# Mutating a minibinder against a 2OG-Fe(II) oxygenase

The target is a 2OG-Fe(II) oxygenase from Actinomycetes.

Target sequence: MFGRPGEDWDRVGFTFWNYPVGSGLAWHGDAGGGRRGSYVLFLNEEWRASWGGELMVLDEEEVDTGTAELQVRESASSPVAIVPRPNRLVLLRAGTPHRINRVDPTAALVRCSLTGFAMKRPDEAGADARARFRELVGALKGASE

Starting binder: PKGYDLVIEVSKEGDKLKVTILVDNDDGEDAVRILLKFLNIKDATIVKDEKGKITATFFVDEN

Modelled complex:
């Protein structure tokens, strides 16, 4: 069990991301020393499907000899598009190819998200960051609503 | 796209938890307000210091 905010842990870091109209992120995998994966929580109260900014994911392990861009181009599978709708949490294993499509010119809002990385040690990876994030959000949202 | 690294600190004060969101970037006030709205927190105290560090503080019940 991961413990309670303020008693077992008291400080966590996240990155808040703004994507205004026309912005996006190229295909990549989140490879890095010891990382098990990443998570993305979409913060907008509304996001229409036509506003773009989809999180594109190819559900495959990253290949050693190429880039995420090339892997997507050559795969027999199609990537899926995840609309960044309100209060959706996405978990990605390390190395999973993904990108953010450009936010469409018709979008009325800036695409907002909160991201972090799950760190891996052999028996504990992902559980720490995800559990801390879930407990924090649960404590804050439970108390306010 | 713009990214804002933020730190969330929690401490116990009496019967409540004090929650502090810190952003060391003076452009980050909008990010803090968006996060507070997502959390449905309406009574946070937001302070920007002389160096542009933004601190948002609010209290929640432990229950």
């Amino acid at each position: 069990m991961f413990g309670r905010p303020g008693e077992d842990w008291d400080r966590v870091g996240f990155t808040f991301w703004n994507y205004p109209v026309g912005s996006g992120l190229a295909w990549h995998g989140d490879a890095g020393g010891g990382r098990r994966g990443s998570y993305v929580l979409f913060l907008n109260e509304e996001w229409r499907a036509s506003w773009g900014g989809e999180l594109m994911v190819l559900d495959e392990e990253e290949v050693d000899t190429g880039t995420a861009e090339l892997q997507v181009r050559e795969s027999a599978s199609s990537p899926v598009a995840i609309v960044p709708r309100p209060n959706r949490l996405v978990l990605l294993r390390a190395g999973t190819p993904h990108r953010i499509n450009r936010v469409d010119p018709t979008a009325a809002l800036v695409r907002c998200s909160l991201t972090g990385f799950a760190m891996k040690r052999p028996d504990e990876a992902g559980a720490d960051a995800r559990a801390r994030f879930r407990e924090l959000v649960g404590a804050l949202k439970g108390a306010s609503e | 796209p713009k990214g804002y690294d933020l730190v969330i600190e929690v401490s116990k004060e009496g019967d409540k938890l004090k929650v502090t969101i810190l952003v060391d970037n003076d452009d980050g006030e909008d990010a803090v307000r968006i996060l507070l709205k997502f959390l449905n927190i309406k009574d946070a105290t937001i302070v920007k210091d002389e160096k542009g560090k933004i601190t948002a503080t609010f209290f929640v019940d432990e229950n």

Every structure and binding verdict here comes from computation rather than measurement.

## The first strand and its surroundings

Trial 1. Binder Leu6 packs against target Phe14, and their backbones hydrogen-bond. Does Leu6→His damage binding relative to the incumbent, the best design so far?

Prediction: It does; binding suffers badly. No reliable pose emerges, probably because polar histidine suits this aromatic surface poorly.

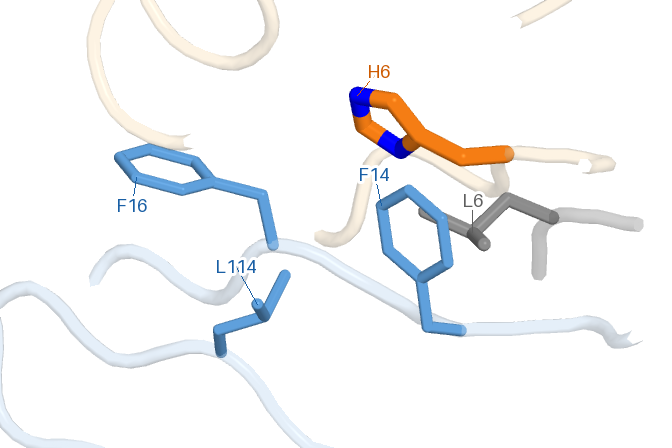
Leu6→His near target Phe14, Phe16 and Leu114, with the old side chain gray, the new one orange and target residues blue. Dashes in these pictures mark polar contacts in a single prediction; the discussion ignores those that don't recur across predictions.

Trial 2. Binder Lys2 and Ile8 make backbone hydrogen bonds to target Asn18 and Val12, and Ile8 also touches target Phe14 and Leu136. Briefly: what does Lys2→Val/Ile8→Tyr do to binding?

Prediction: It impairs it, leaving the pose uncertain. Tyrosine may be too bulky here, though either mutation could be responsible.

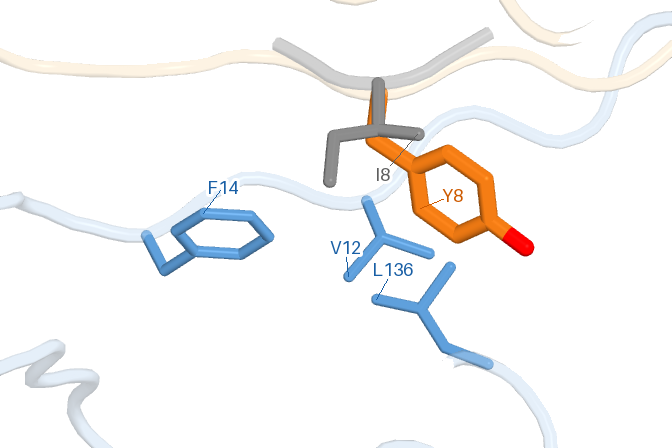
Ile8→Tyr with target Val12, Phe14 and Leu136.

Trial 3. Binder Val7 and Glu9 contact target Arg11, Glu9 through a salt bridge. Binder Leu17 grazes target Pro5, and binder Leu39 meets target Leu140 and Ser144. Does Val7→Pro/Glu9→Phe/Leu17→Val/Leu39→Ala improve binding, or is it a liability?

Prediction: It's a severe liability, with no dependable pose. Proline may distort the strand, and the salt bridge cannot form.

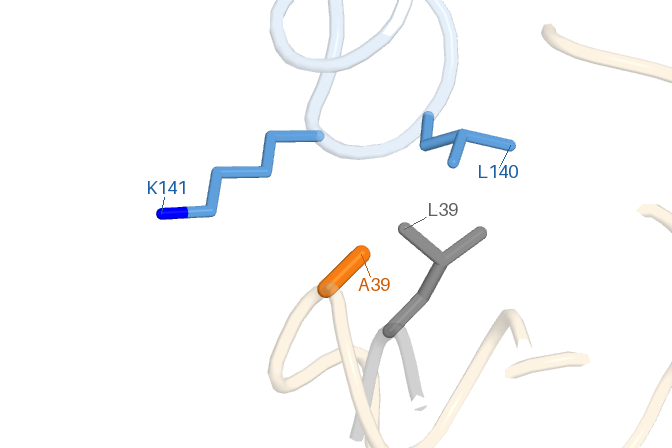
Leu39→Ala with target Leu140 and Lys141.

Trial 4. Binder Ile8 lies against target Phe14 and Leu136. True or false: the Ile8→Leu variant binds less tightly than the incumbent?

Prediction: False; it binds more tightly and becomes the incumbent. Leu8 keeps the backbone bond and target Phe14 but loses target Leu136, while binder Ile34 loses target Cys112. These contacts don't explain the gain.

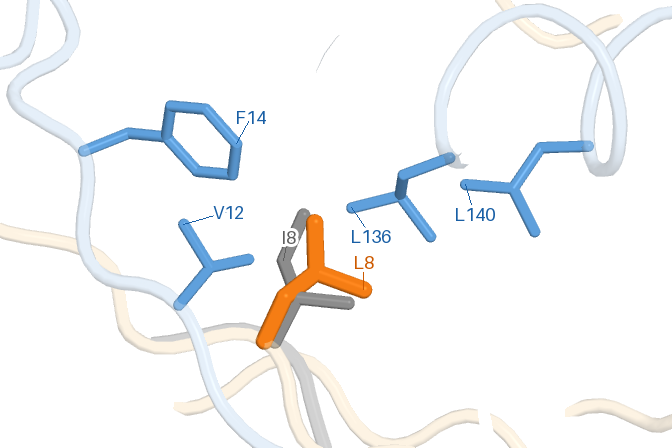
Ile8→Leu with target Val12, Phe14, Leu136 and Leu140.

Trial 5. Binder Tyr4 packs on target Phe16 and binder Val10 on target Pro5. Binder Thr20 has no lasting contact, and binder Asn40 brushes target Ser144. If Tyr4→Met/Val10→Ser/Thr20→Arg/Asn40→Lys were adopted, would it be worth keeping?

Prediction: Yes, binding improves, and all four mutations carry forward. Positions 4 and 10 lose their packing but keep their backbone bonds. Binder Arg20, Glu9, Ser11 and Lys18 now gather around target Trp9. Covering that large ring plausibly helps, although no single mutation can be credited.

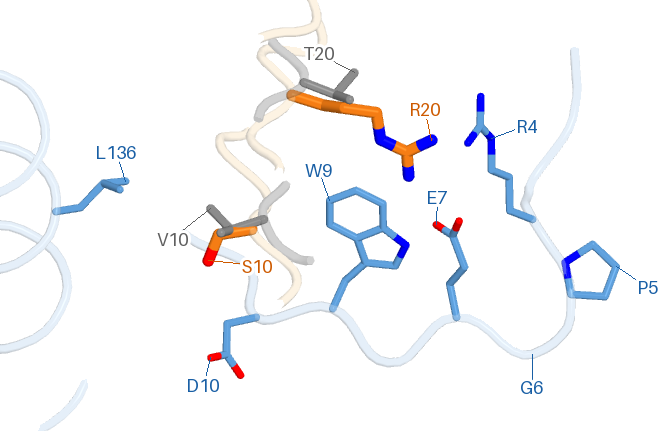
Val10→Ser/Thr20→Arg near target Pro5, Trp9 and Asp10.

## Around target Trp9 and Arg11

Trial 6. Binder Met4 bonds to the backbone of target Phe16, and binder Asp5 to target Thr15. Binder Glu9 contacts target Trp9 and Arg11, while binder Phe38 touches target Leu41, Leu43 and Asn87. Does Met4→Tyr/Asp5→Ile/Glu9→Val/Phe38→Leu damage binding?

Prediction: It does; binding suffers. The pose shifts, with Tyr4 and Leu38 both reaching target Phe16. Losing the Thr15 bond, the Arg11 salt bridge and the Trp9 cluster probably outweighs that new packing.

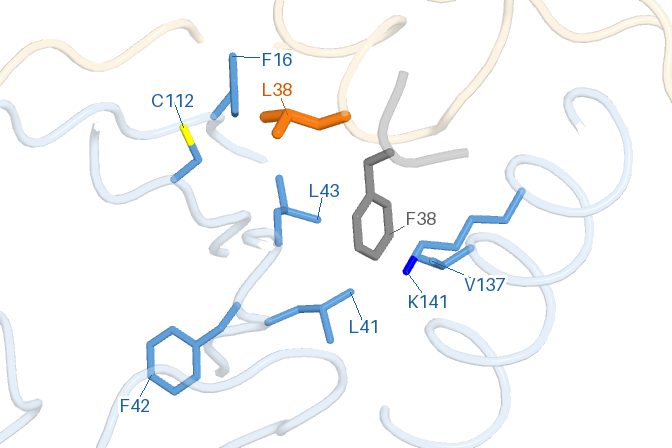
Phe38→Leu near target Phe16, Leu41, Leu43 and Cys112.

Trial 7. Binder Glu9 rests on target Trp9 and pairs with target Arg11. Briefly: how does Glu9→Asn affect binding?

Prediction: It impairs it. Asn9 keeps Trp9 but loses Arg11, and the pose moves. Glutamate's charge and reach both seem useful.

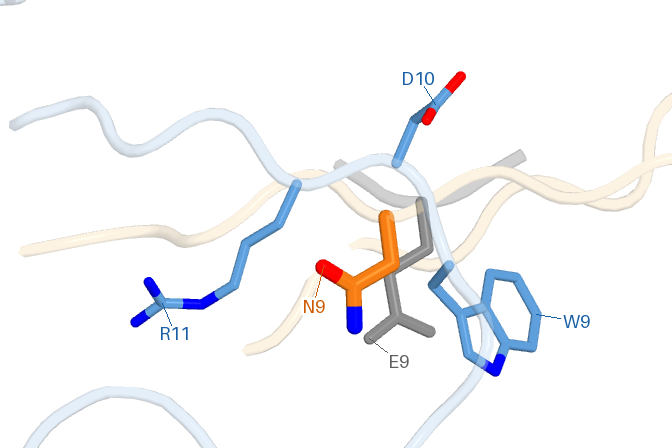
Glu9→Asn with target Trp9, Asp10 and Arg11.

Trial 8. Binder Glu9 has its salt bridge to target Arg11, while binder Lys53 has no regular target contact. Does Glu9→Lys/Lys53→Tyr improve binding, or is it a liability?

Prediction: It's a liability. Lys9 still packs on target Trp9 and Arg11, but sets positive charge beside positive charge. Tyr53 stays out of contact, so charge reversal is the likelier cause.

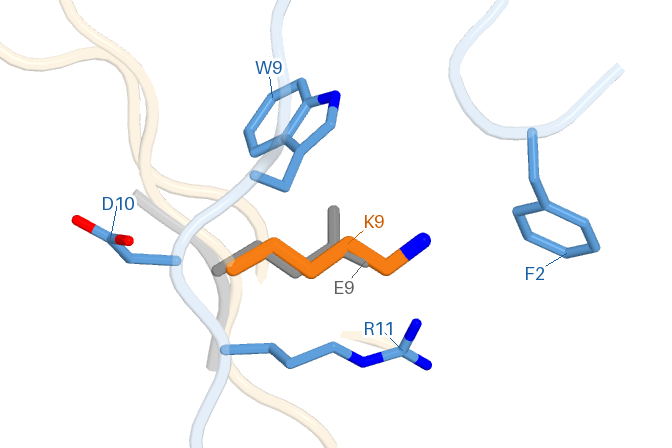
Glu9→Lys with target Trp9, Asp10 and Arg11.

## The hydrophobic face and its edges

Trial 9. Binder Phe58, on the fourth strand, touches target Leu140. True or false: the Phe58→Trp variant binds less tightly than the incumbent?

Prediction: False; binding is roughly equal, and the incumbent stays. Tryptophan makes the same contact, so its larger ring apparently adds little.

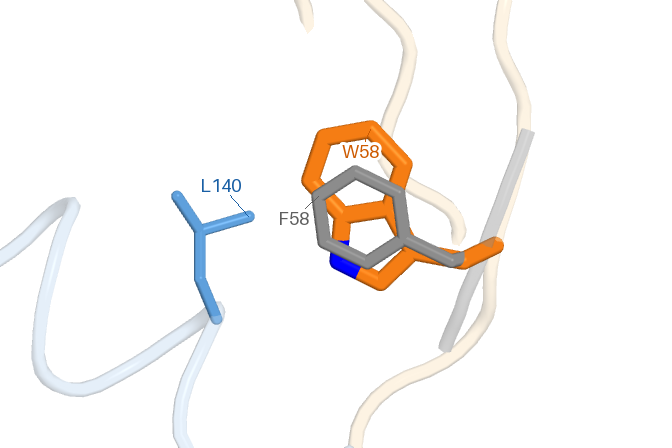
Phe58→Trp beside target Leu140.

Trial 10. Binder Pro1 rests on target Trp17 and Tyr19, and binder Leu6 on target Phe14 and Phe16. If Pro1→Ile/Leu6→Gln were adopted, would it be worth keeping?

Prediction: No, binding declines steeply, and the binder cannot be placed confidently. As with histidine, polarity at position 6 is suspect, though Ile1 may contribute.

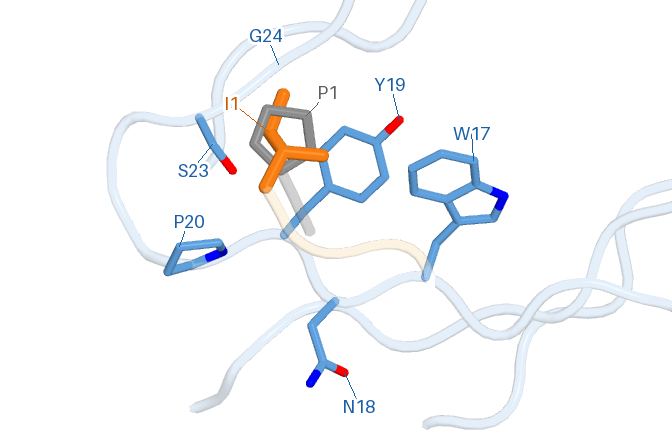
Pro1→Ile near target Trp17, Asn18 and Tyr19.

Trial 11. Binder Leu8 now touches target Phe14 and Leu136, binder Glu9 pairs with target Arg11, and binder Phe38 meets target Leu41, Leu43 and Asn87. Binder Asp24 has no steady partner. Does Leu8→Ala/Glu9→Gln/Asp24→Ala/Phe38→Tyr damage binding?

Prediction: It does; binding suffers. Tyr38 hydrogen-bonds to target Asn87 but loses Leu41, Ala8 loses Leu136, and Gln9 cannot form the salt bridge. One new hydrogen bond seems insufficient compensation.

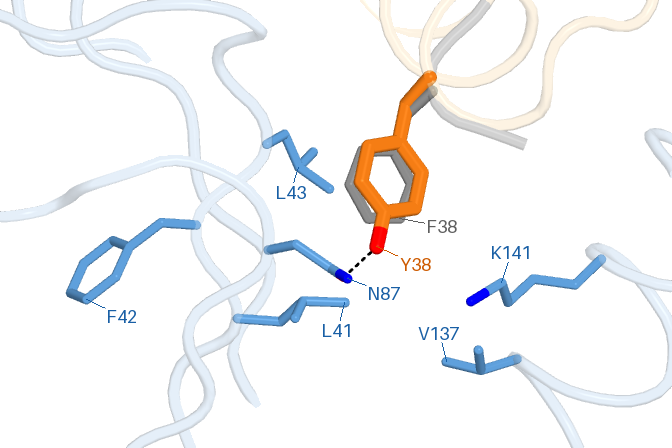
Phe38→Tyr near target Leu41, Leu43 and Asn87.

Trial 12. Binder Val7 skims target Arg11, and binder Leu35 skims target Leu43 and Leu114. Binder Phe38 sits against target Leu41, Leu43 and Asn87, and binder Leu39 against target Leu140. Briefly: what does Val7→Ala/Leu35→Ile/Phe38→Ile/Leu39→Glu do to binding?

Prediction: It impairs it greatly. Ala7 and Ile35 pack on target Arg11 and Phe16 respectively, but Ile38 keeps only Leu43, and binder Lys37 loses its salt bridge to target Glu45. Charged Glu39 against nonpolar Leu140 is probably costly too.

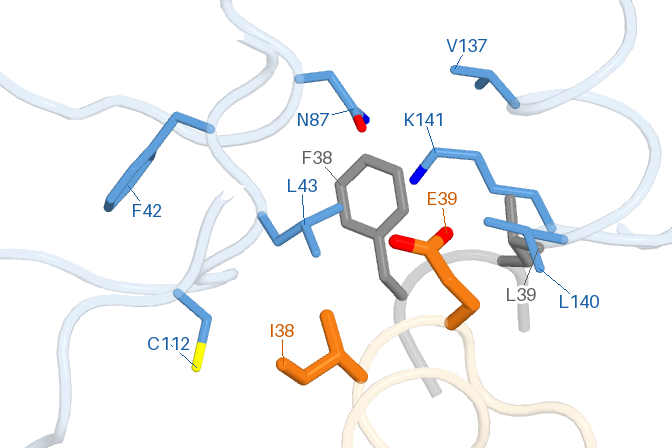
Phe38→Ile/Leu39→Glu near target Leu43, Asn87 and Leu140.

Trial 13. In the binder's helix, Ala31 touches target Phe16, while Leu39 touches target Leu140 and hydrogen-bonds through its backbone to target Ser144. Does Ala31→Gly/Leu39→Met improve binding, or is it a liability?

Prediction: It's a major liability. Gly31 hardly reaches Phe16, and Met39 keeps Leu140 without the Ser144 bond. Glycine may also loosen the helix.

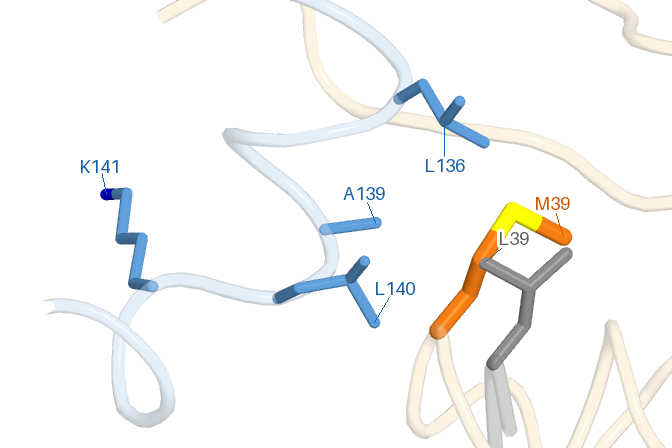
Leu39→Met near target Leu136, Ala139 and Leu140.

Trial 14. Binder Met4 bonds to target Phe16's backbone, and binder Arg20 lies on target Trp9. Binder Leu35 grazes target Leu43 and Leu114, and binder Phe58 contacts target Leu140. True or false: the Met4→Tyr/Arg20→Ile/Leu35→Phe/Phe58→Met variant binds less tightly than the incumbent?

Prediction: True, it binds far less tightly. Tyr4 packs on Phe16 and Phe35 on Leu114, but Met58 scarcely reaches Leu140. Binder positions 9, 18 and 20 all leave Trp9, a likely source of the loss.

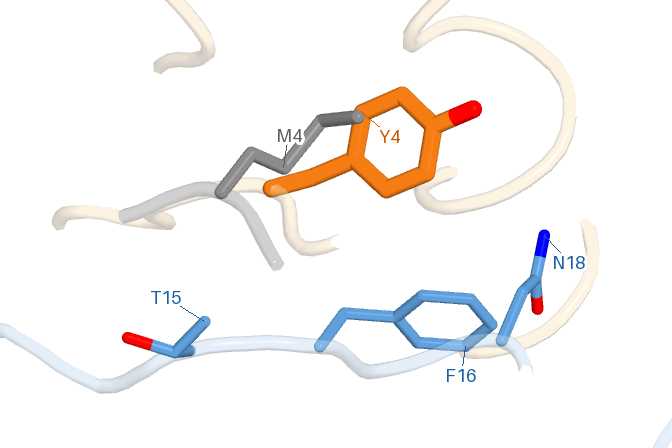
Met4→Tyr with target Thr15, Phe16 and Asn18.

Trial 15. Binder Leu8 and Ser10 bond to the backbones of target Val12 and Asp10. Binder Lys18 touches target Trp9, and binder Phe38 touches target Leu41, Leu43 and Asn87. If Leu8→Val/Ser10→Gly/Lys18→Arg/Phe38→Ile were adopted, would it be worth keeping?

Prediction: No, binding declines sharply. The backbone bonds survive, but the pose shifts, Arg18 only brushes Trp9, and Ile38 again keeps only Leu43. Thinner packing and a more flexible strand may both matter.

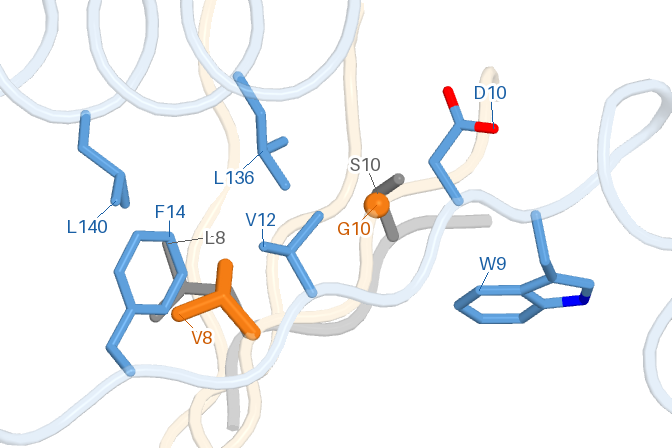
Leu8→Val/Ser10→Gly near target Asp10, Val12, Phe14 and Leu136.

## Around target Phe14

Trial 16. Binder Leu6 packs on target Phe14 and Phe16. Binder Ser11 touches target Trp9 and hydrogen-bonds to target Asp8's backbone. Does Leu6→Met/Ser11→Lys damage binding?

Prediction: It doesn't; binding improves, making this the incumbent. Met6 retains both aromatic contacts, and binder Leu35 gains Phe14. Lys11 keeps Trp9 and trades the Asp8 bond for a salt bridge to target Glu7. Either mutation could supply the gain.

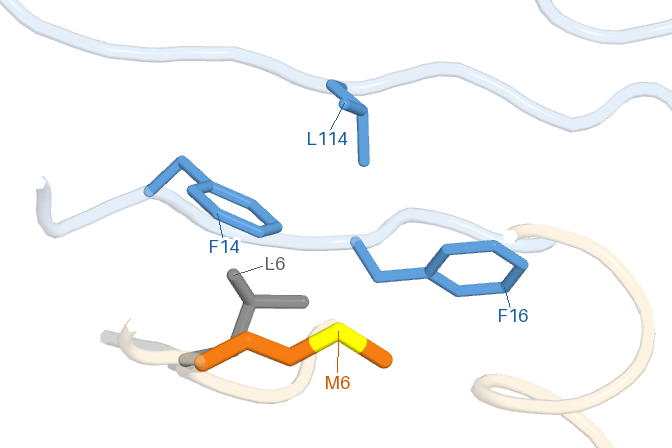
Leu6→Met with target Phe14, Phe16 and Leu114.

Trial 17. Binder Asp5 hydrogen-bonds to target Thr15, and binder Leu35 packs on target Phe14. Briefly: how does Asp5→Ser/Leu35→Lys affect binding?

Prediction: It impairs it severely, and no trustworthy pose remains. Lysine would bring charge into a hydrophobic contact, and serine may miss Thr15.

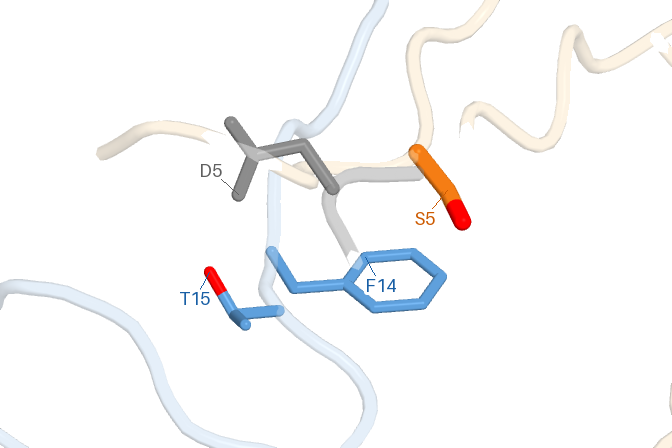
Asp5→Ser, overlaid on the earlier design's pose, with target Phe14 and Thr15.

Trial 18. Binder Met6 lies against target Phe14 and Phe16, and binder Ser10 bonds to target Asp10's backbone. Does Met6→Asn/Ser10→His improve binding, or is it a liability?

Prediction: It's a serious liability, leaving the pose unresolved. His10 may contribute, but the result fits the other polar substitutions at position 6.

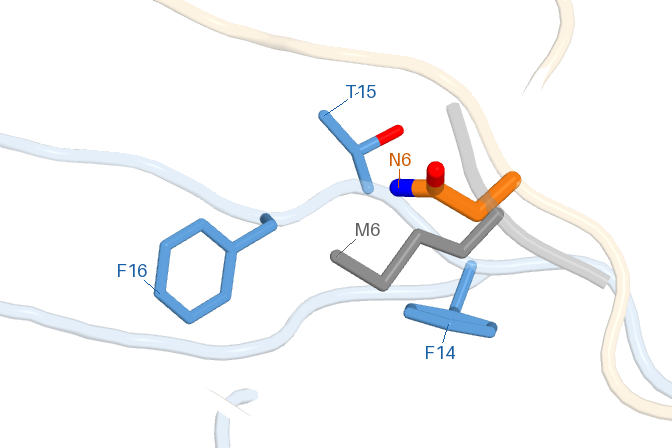
Met6→Asn with target Phe14, Thr15 and Phe16.

## The whole interface

The best design comes from trial 16 and carries Tyr4→Met/Leu6→Met/Ile8→Leu/Val10→Ser/Ser11→Lys/Thr20→Arg/Asn40→Lys. It is predicted to bind far better than the starting binder, with a confidently modelled interface.

Final binder: PKGMDMVLESKKEGDKLKVRILVDNDDGEDAVRILLKFLKIKDATIVKDEKGKITATFFVDEN

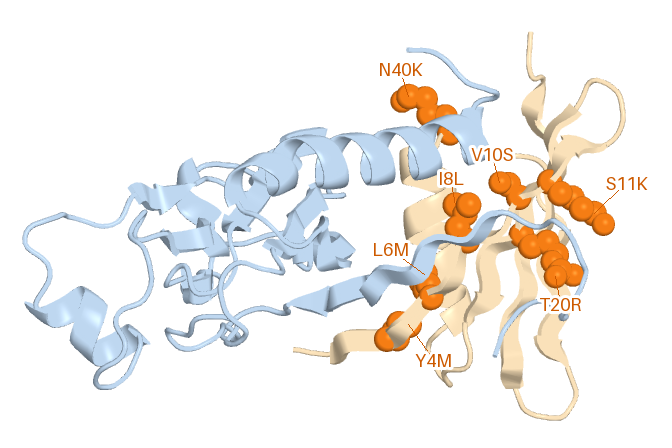
The final complex, with the target pale blue, the binder pale orange and side chains that differ from the start as orange spheres.

The predictions favor a binder strand that pairs along the target's sheet, with backbone bonds from binder positions 2, 4, 6, 8 and 10 to target Asn18, Phe16, Phe14, Val12 and Asp10. Against target Phe14, they favor methionine or leucine at binder position 6 and leucine at 8.

Charged residues suit one end of this strand: binder Glu9 for target Arg11, and binder Lys11 for target Glu7. Together with binder Lys18 and Arg20, they also cover target Trp9.

On the hydrophobic face, the models favor keeping binder Ala31 against target Phe16, Leu35 against target Phe14, and Phe38 against target Leu41 and Leu43. Target Leu140 suits binder Leu39 and an aromatic residue at 58.

Above all, the predictions argue against polar side chains at binder position 6 and against losing the negative charge at 9. On evidence from combined mutations only, they also disfavor proline or glycine in the pairing strand, glycine at 31, charge at 35 or 39, and replacing Phe38.